The starting design is a 117-residue nanobody that lies with its framework face and CDR3 against a Sutterella antitoxin of the type II toxin-antitoxin HicB family.

Target: MKYPVLIEMASENGLWRGFAPDFEKLEAEAGTPELLLTELGEVLARRLELLHEAGETEPEPMPLECVPMPESFHDWRLALVEPRGGAEIIYPCDLLRVMGSDALILTCNTPSLSFMGESLEDVKRAMSEGIKAVLETRMKEGKSLSTLLPFPEPIGMRSPDVVLIPVAVL

Starting design: QVQLQESGGGLVQPGGSLRLSCAASGSTISGKSLGWYRQAPGKQREPVAISDRGGSINYAEPVKGRFTISRDNAQNKVYLQMNSLKPEDTAVYYCWLYNRETGRVSWGQGTQVTVSS

Modelled complex:
Amino acid sequence: MKYPVLIEMASENGLWRGFAPDFEKLEAEAGTPELLLTELGEVLARRLELLHEAGETEPEPMPLECVPMPESFHDWRLALVEPRGGAEIIYPCDLLRVMGSDALILTCNTPSLSFMGESLEDVKRAMSEGIKAVLETRMKEGKSLSTLLPFPEPIGMRSPDVVLIPVAVL
Amino acid sequence: QVQLQESGGGLVQPGGSLRLSCAASGSTISGKSLGWYRQAPGKQREPVAISDRGGSINYAEPVKGRFTISRDNAQNKVYLQMNSLKPEDTAVYYCWLYNRETGRVSWGQGTQVTVSS
């Protein structure tokens, strides 16, 4: 089960920080976004173990469109984390129609990628794989993912012209 | 890597004309779907003119009869002739090229067209 988290780089110390809105005071800090997502997954797993031991039920993960907006929404990015599992970064992408056909174009600004296809599922898959390849190349170079993260798109999450693309990291 | 470079934008009075050009490198344009989109401030990018790989040409309704897409395969260039320009044509104009083998769409950097008195 994956839970949404919000992450940002704090300007005062250069550390990445994040929290899971489905839980009270479930938060972490780390030196990179990928380390932060790993730590959030560990903290999440420990919290769920405590709830289980107390005989309490796990919170249902809120839908992405329901995630609350921080005051500085330009600085937060959206992700999904599993308890001691994988993590995905959410990339808002613009969906465009091709005039005179049923074809669709899906465009991501950061990283800069566009794919065309005949079905929404196909362009979503192509985009997810394309972004993942870019992120993997950055990590193999030993470089931070920070410049390849989108800004959160809280307004766009409710637009039919924006598609949210989860991309596995780690 | 495919690169597209637009040129020919600028400021023009209503009723005027502009010719946009898009130079492609890293891929030929022959036999490929390509065209022009535009984006006005605060709006989504919208199609303007499309030339498909089979040679069919489609225009958005607001530009029919005023705009003409063409290509020069020998020079690897795409054109958009824009006549009888209106203030509502004010936008950044992007050319695009589709690579069927990879599923990739390539976009140019855009060229500004401003139609104002």

All structures and binding outcomes here are computed, not measured. Numbering runs sequentially along each chain, not by an antibody scheme.

CDR3 pairs with a target strand: binder Gly103 and Val105 form backbone hydrogen bonds with target Met116 and Ser114, respectively, while binder Arg104 rests on target Phe115. Binder Trp96, Tyr98 and Val105 gather around target Met116. Binder Tyr37, Arg45 and Trp107 cover target Leu96, and binder Pro47 and Ile50 meet a target loop at Met99.

Every mutation is made in the binder, and each variant is built on the best design so far, called the template.

## Variant 1

Threonine in place of Ile57, phenylalanine in place of Tyr98 and lysine in place of Gly103 give worse predicted binding than the template. Ile57 has no lasting contact, but the other two original residues both engage target Met116. The variant cannot be placed reliably on the target, so no single mutation can be blamed.

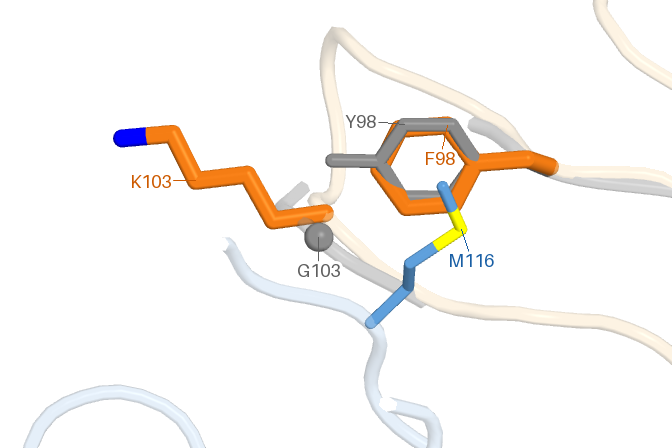
Lysine at 103 and phenylalanine at 98 overlaid on the template's pose by target Met116, with old side chains gray, new ones orange and target residues blue. Only one of the repeated predictions is pictured each time, with dashes for its possible hydrogen bonds; the text goes by what most predictions agree on, which may be fewer bonds.

## Variant 2

Leucine in place of Tyr98, valine in place of Gly103 and isoleucine in place of Val105 are predicted to reduce affinity relative to the template. The original Val105 fits among target Ile105, Ser114 and Met116. Extra branched bulk at both strand-pairing positions might crowd them, though no dependable structure shows this.

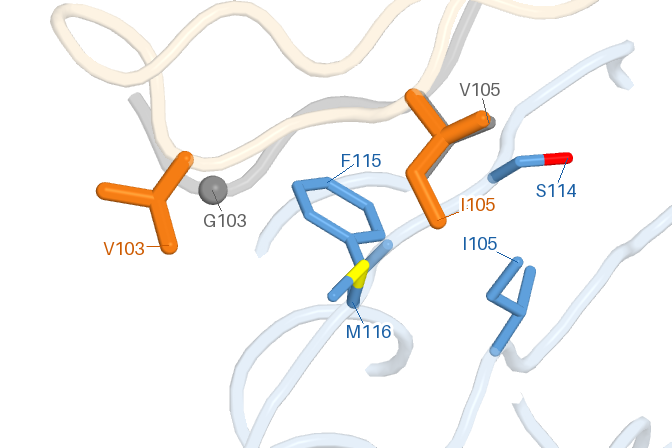
Isoleucine at 105 and valine at 103 overlaid on the template's pose by target Ile105, Ser114, Phe115 and Met116.

## Variant 3

With tyrosine in place of Gly103 and serine in place of both Arg104 and Val105, predicted affinity decreases. The new geometry is uncertain, but two small polar side chains would plausibly give up much of the packing against target Phe115, Ile105 and Met116.

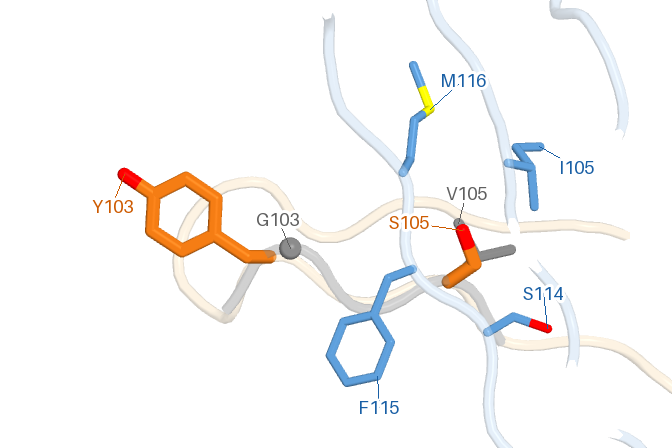
Tyrosine at 103 and serine at 105 overlaid on the template's pose by target Ile105, Ser114, Phe115 and Met116.

## Variant 4

Proline in place of Ile50, valine in place of Tyr98 and serine in place of Thr102 make modelled binding worse. In the template, Ile50 lies against target Val98 and Met99, Tyr98 covers target Met116, and Thr102 grazes target Phe115. Lost nonpolar surface or backbone strain from proline could be responsible, but the variant's placement is unresolved.

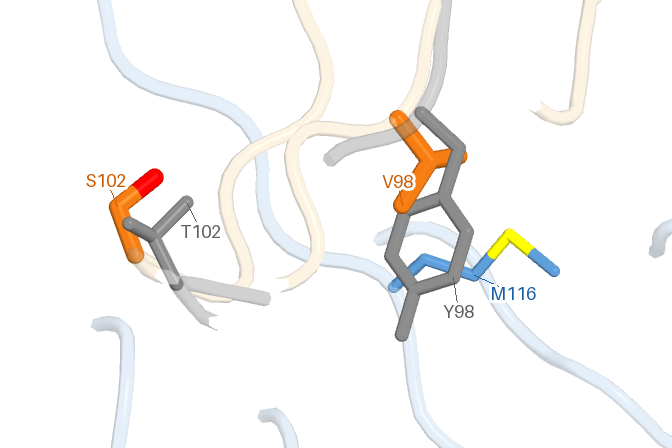
Valine at 98 and serine at 102 overlaid on the template's pose by target Met116.

## Variant 5

Lysine in place of Arg53 and phenylalanine in place of Tyr98 are predicted to weaken binding. Both are conservative: position 53 keeps its charge and has no regular partner to lose, while position 98 keeps the ring that meets target Met116. Yet no convincing complex emerges, which the original contacts do not explain.

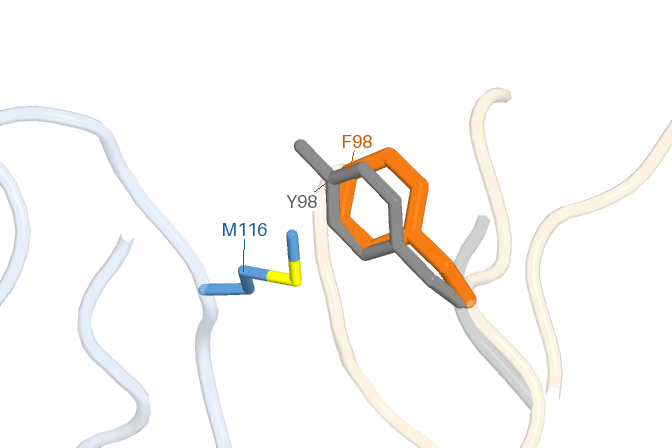
Phenylalanine at 98 overlaid on the template's pose by target Met116.

## Variant 6

With threonine in place of Ser33 and glutamate in place of Asn58, predicted affinity increases greatly. Position 33 has no persistent contact before or after. Asn58 brushes target Met99, and the glutamate brushes both Met99 and Gly100, while binder Ile50 loses its packing against target Val98.

These small shifts do not account for so large a gain. Threonine's preference for strands or glutamate's charge may help indirectly, but their contributions are not separated. Both mutations are carried forward in the new template.

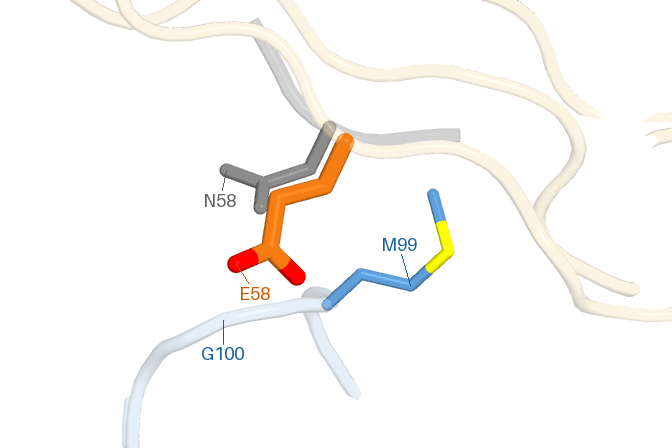
Glutamate in place of Asn58, beside target Met99 and Gly100.

## Variant 7

Phenylalanine in place of Tyr98 and lysine in place of Gly103 give predicted binding about equivalent to the new template's. The ring still lies on target Met116, suggesting that the hydroxyl is dispensable here, and lysine keeps glycine's backbone hydrogen bond to the same residue. Binder Tyr37 gains contact with target Ile105, and binder Val105 with target Phe115, without evident benefit. The template is unchanged.

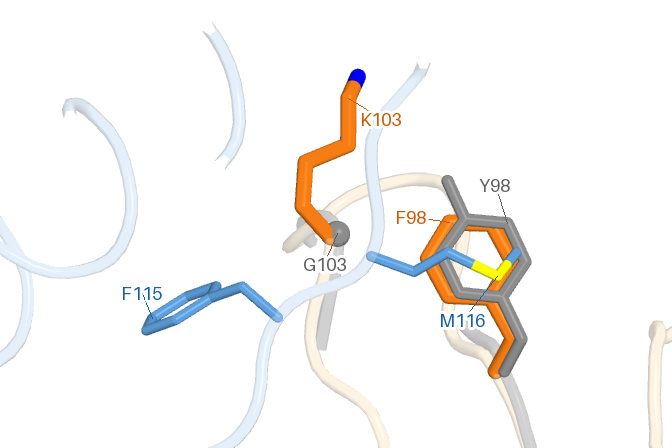
Lysine at 103 and phenylalanine at 98, with target Phe115 and Met116.

## Variant 8

Threonine in place of Asp52 and lysine in place of Gly103 are predicted to roughly preserve affinity. Neither residue at 52 holds on to the target. Lys103 retains the backbone bond to target Met116 but brings its positive charge near target Arg125. Any repulsion appears small or offset, and neither mutation is kept.

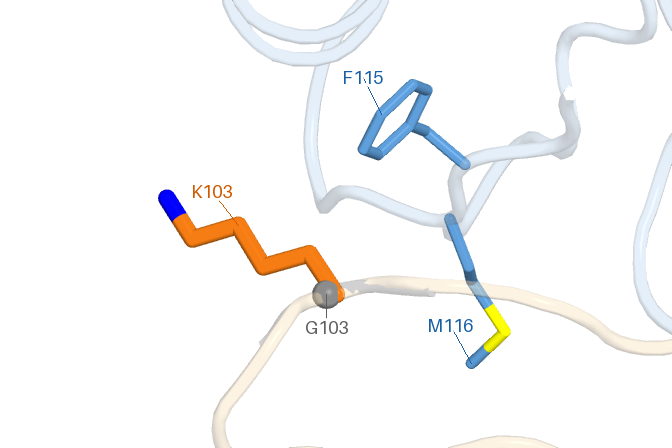
Lysine in place of Gly103, with target Phe115 and Met116.

## Variant 9

With aspartate in place of Gly55 and lysine in place of Gly103, computed affinity is about maintained, and the template stands. Position 55 has no stable contact in either form. The bond from position 103 to target Met116 again survives, as it can when an interaction uses only main-chain atoms.

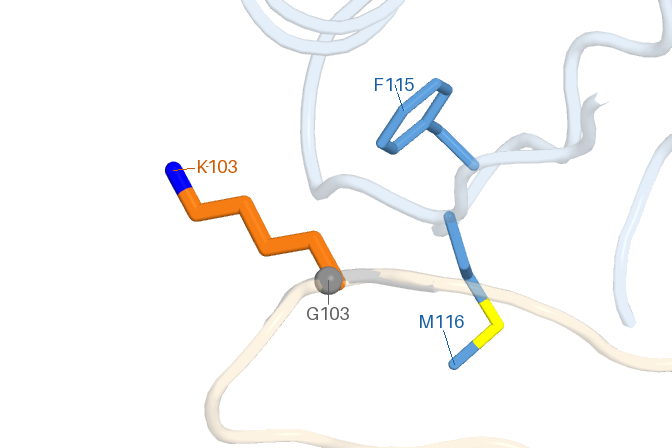
Lysine at 103, alongside target Phe115 and Met116.

## Variant 10

Lysine in place of Tyr59 and leucine in place of Tyr98 make predicted binding far worse. The partners are unchanged: position 59 skims target Met99 and position 98 rests against target Met116. Methionine often packs well on aromatic rings, so leucine may be a poor substitute, but losing Tyr59 could equally unsettle the binder itself.

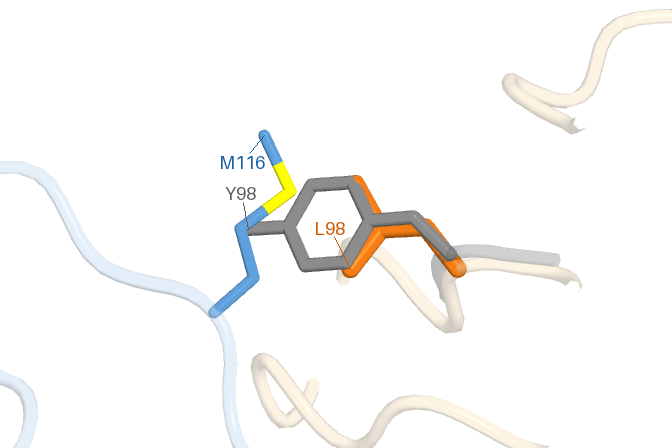
Leucine in place of Tyr98, with target Met116.

## Variant 11

Valine in place of Ile29, phenylalanine in place of Tyr98 and lysine in place of Gly103 are expected to leave affinity much as it is. Positions 98 and 103 keep their hold on target Met116, as in variant 7. Shortening residue 29, which has no settled target contact, appears to add nothing, and the template is retained.

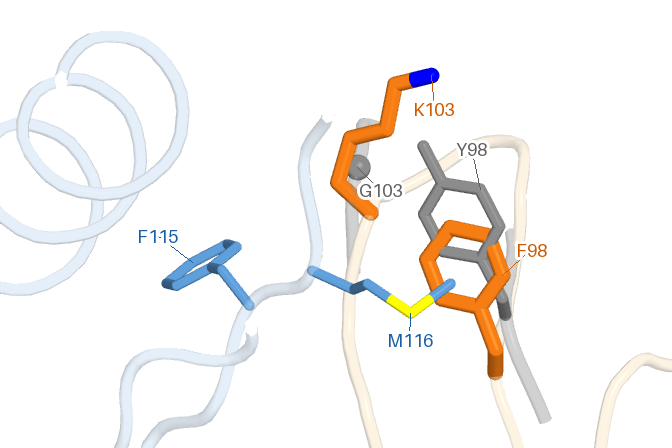
Lysine at 103 and phenylalanine at 98, beside target Phe115 and Met116.

## Variant 12

With valine in place of Ile29, lysine in place of Arg53 and proline in place of Arg104, predicted affinity falls sharply. Of the original residues, only Arg104 steadily engages the target, at Phe115. Proline would remove that long side chain and constrain the backbone between the two strand-pairing residues. This is a plausible cause, though the variant yields no trustworthy pose.

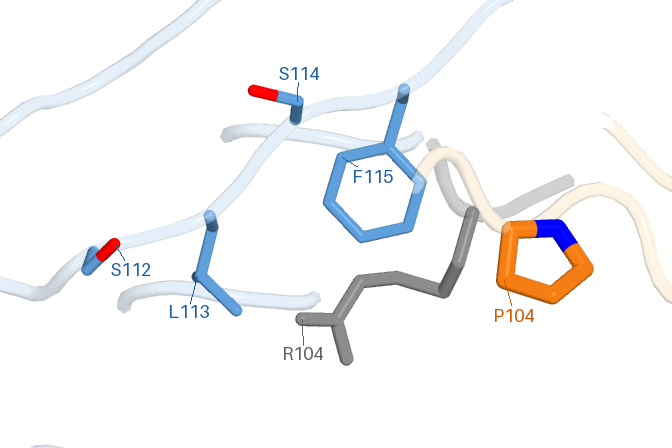
Proline at 104 overlaid on the template's pose by target Ser112, Leu113, Ser114 and Phe115.

## Variant 13

Valine in place of Glu58 and lysine in place of Gly103 give far worse modelled binding, with no well-defined complex. Because Lys103 is tolerated in several variants of this template, suspicion falls on position 58. The glutamate may matter more than its light touch on target Met99 and Gly100 suggests.

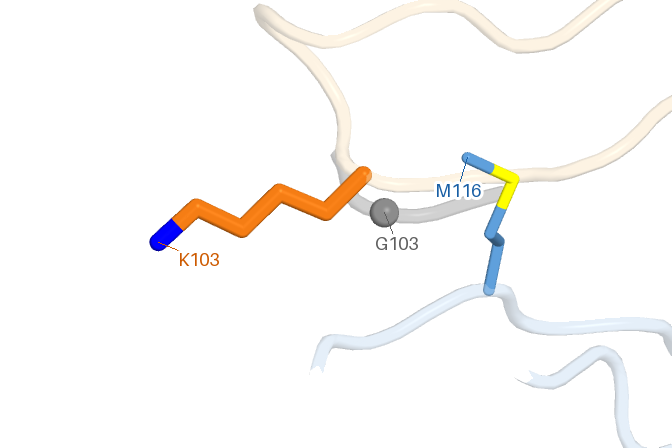
Lysine at 103 overlaid on the template's pose by target Met116.

## Variant 14

Glutamine in place of Tyr59, lysine in place of Tyr98 and isoleucine in place of Val105 are predicted to reduce affinity severely. The new contacts cannot be established. In the template's arrangement, the mutations would remove a ring near target Met99, set a charge against target Met116 and add bulk by target Ile105, any of which might be costly.

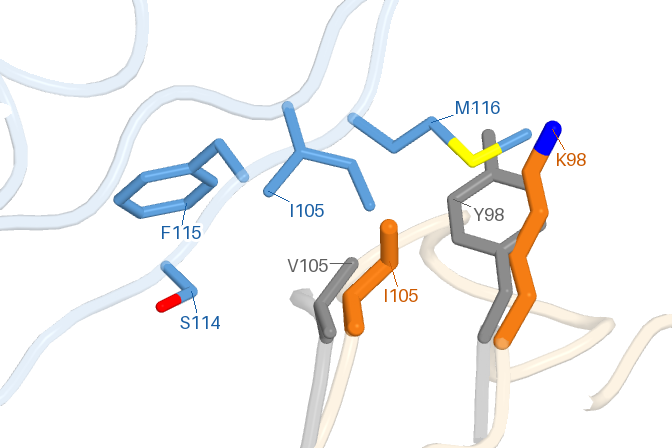
Isoleucine at 105 and lysine at 98 overlaid on the template's pose by target Ile105, Ser114, Phe115 and Met116.

## Variant 15

With methionine in place of Ile50 and lysine in place of Trp96, computed affinity drops steeply. In the template, Ile50 meets target Met99, and Trp96 spans target Ile105 and Met116. Exchanging a broad ring for a charge in this nonpolar patch seems the likelier cause, but it is not tested alone and the binding geometry is in doubt.

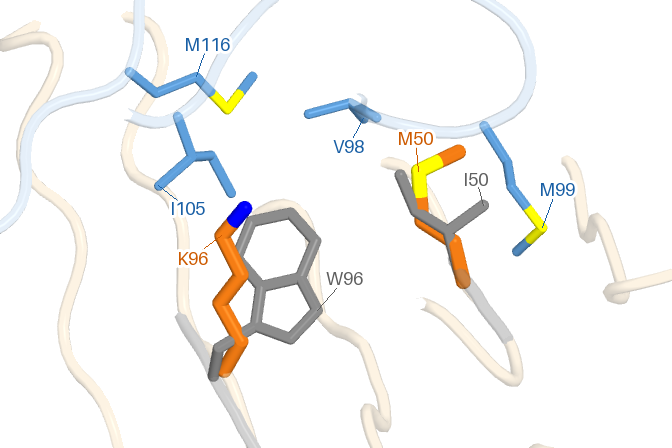
Methionine at 50 and lysine at 96 overlaid on the template's pose by target Val98, Met99, Ile105 and Met116.

## Variant 16

Leucine in place of Glu58 and tryptophan in place of Tyr98 give worse predicted binding than the template. Leucine packs against target Met99 where glutamate only grazes it, tryptophan stays on target Met116, and binder Val105 picks up target Phe115. The added contact does not explain the decline. Losing glutamate's polar character or accommodating a larger ring may outweigh it.

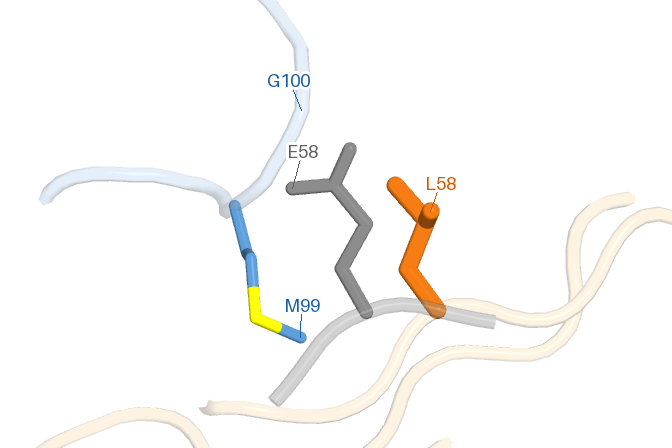
Leucine in place of Glu58, with target Met99 and Gly100.

## Variant 17

Phenylalanine in place of Tyr98, glutamate in place of Arg100 and lysine in place of Gly103 are predicted to enhance affinity. Phe98 and Lys103 preserve the packing and the backbone bond at target Met116, and neither residue at 100 has a consistent target partner.

Variant 7 differs only in retaining Arg100 and is about level with the same template, so the gain points to Glu100 in this setting. The charge reversal may improve longer-range electrostatics or balance binder Lys103 and Arg104. All three mutations enter the template.

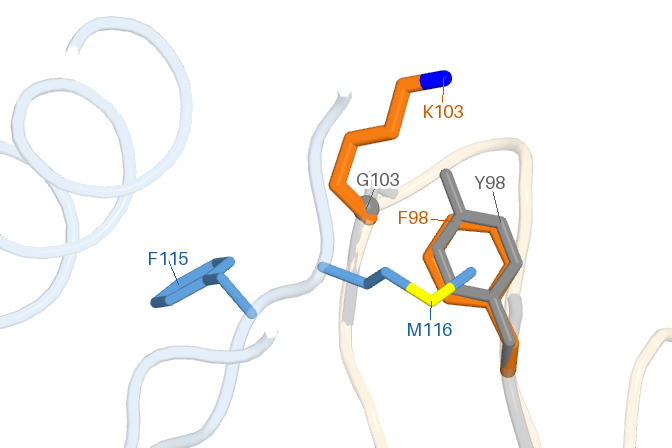
Lysine at 103 and phenylalanine at 98, near target Phe115 and Met116.

## Variant 18

With arginine in place of Ser30 and proline in place of Arg104, predicted affinity decreases greatly, and no credible pose is found. Ser30 has no regular contact to lose, whereas Arg104 lies on target Phe115. The parallel with variant 12 strengthens the inference that proline disrupts strand pairing, although it is never tried alone.

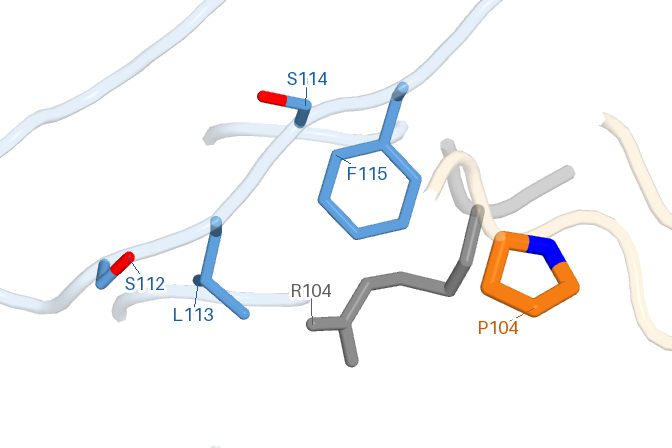
Proline at 104 overlaid on the template's pose by target Ser112, Leu113, Ser114 and Phe115.

## What the target asks of a binder

The best design is variant 17, predicted to bind far better than the starting design. It carries Thr33, Glu58, Phe98, Glu100 and Lys103.

Final design: QVQLQESGGGLVQPGGSLRLSCAASGSTISGKTLGWYRQAPGKQREPVAISDRGGSIEYAEPVKGRFTISRDNAQNKVYLQMNSLKPEDTAVYYCWLFNEETKRVSWGQGTQVTVSS

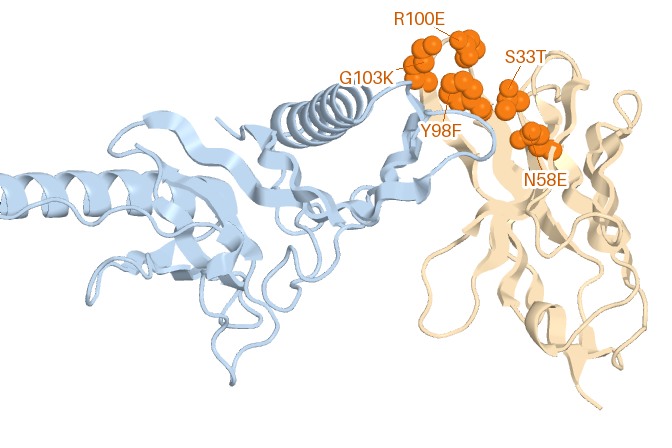
The whole final complex, with the target pale blue, the binder pale orange and side chains that differ from the start as orange spheres.

The predictions favor a CDR3 that pairs with the target's strand at Ser114 and Met116 through the backbone of binder positions 105 and 103. Position 103 accepts glycine or lysine. The best designs keep a long arginine at 104 against target Phe115 and a compact, nonpolar valine at 105.

Beside this pairing, the predictions favor aromatic cover for target Met116, with tryptophan at binder position 96 and phenylalanine or tyrosine at 98. Binder Tyr37 and Trp107 cover target Leu96 and Ile105, and form hydrogen bonds to the backbone of target Arg97 and to target Ser114, respectively. Binder Gln44, Arg45 and Pro47 complete this framework face, which is never varied, and binder Ile50 supplies nonpolar contact with target Met99.

At the margins, the predictions favor glutamate at binder position 58, together with Thr33, and glutamate at 100, although direct contacts explain neither preference. They disfavor variants carrying proline at 50 or 104, lysine at 96 or 98, an aliphatic residue at 58 or 98, or serine or isoleucine at 105, each seen only alongside other mutations.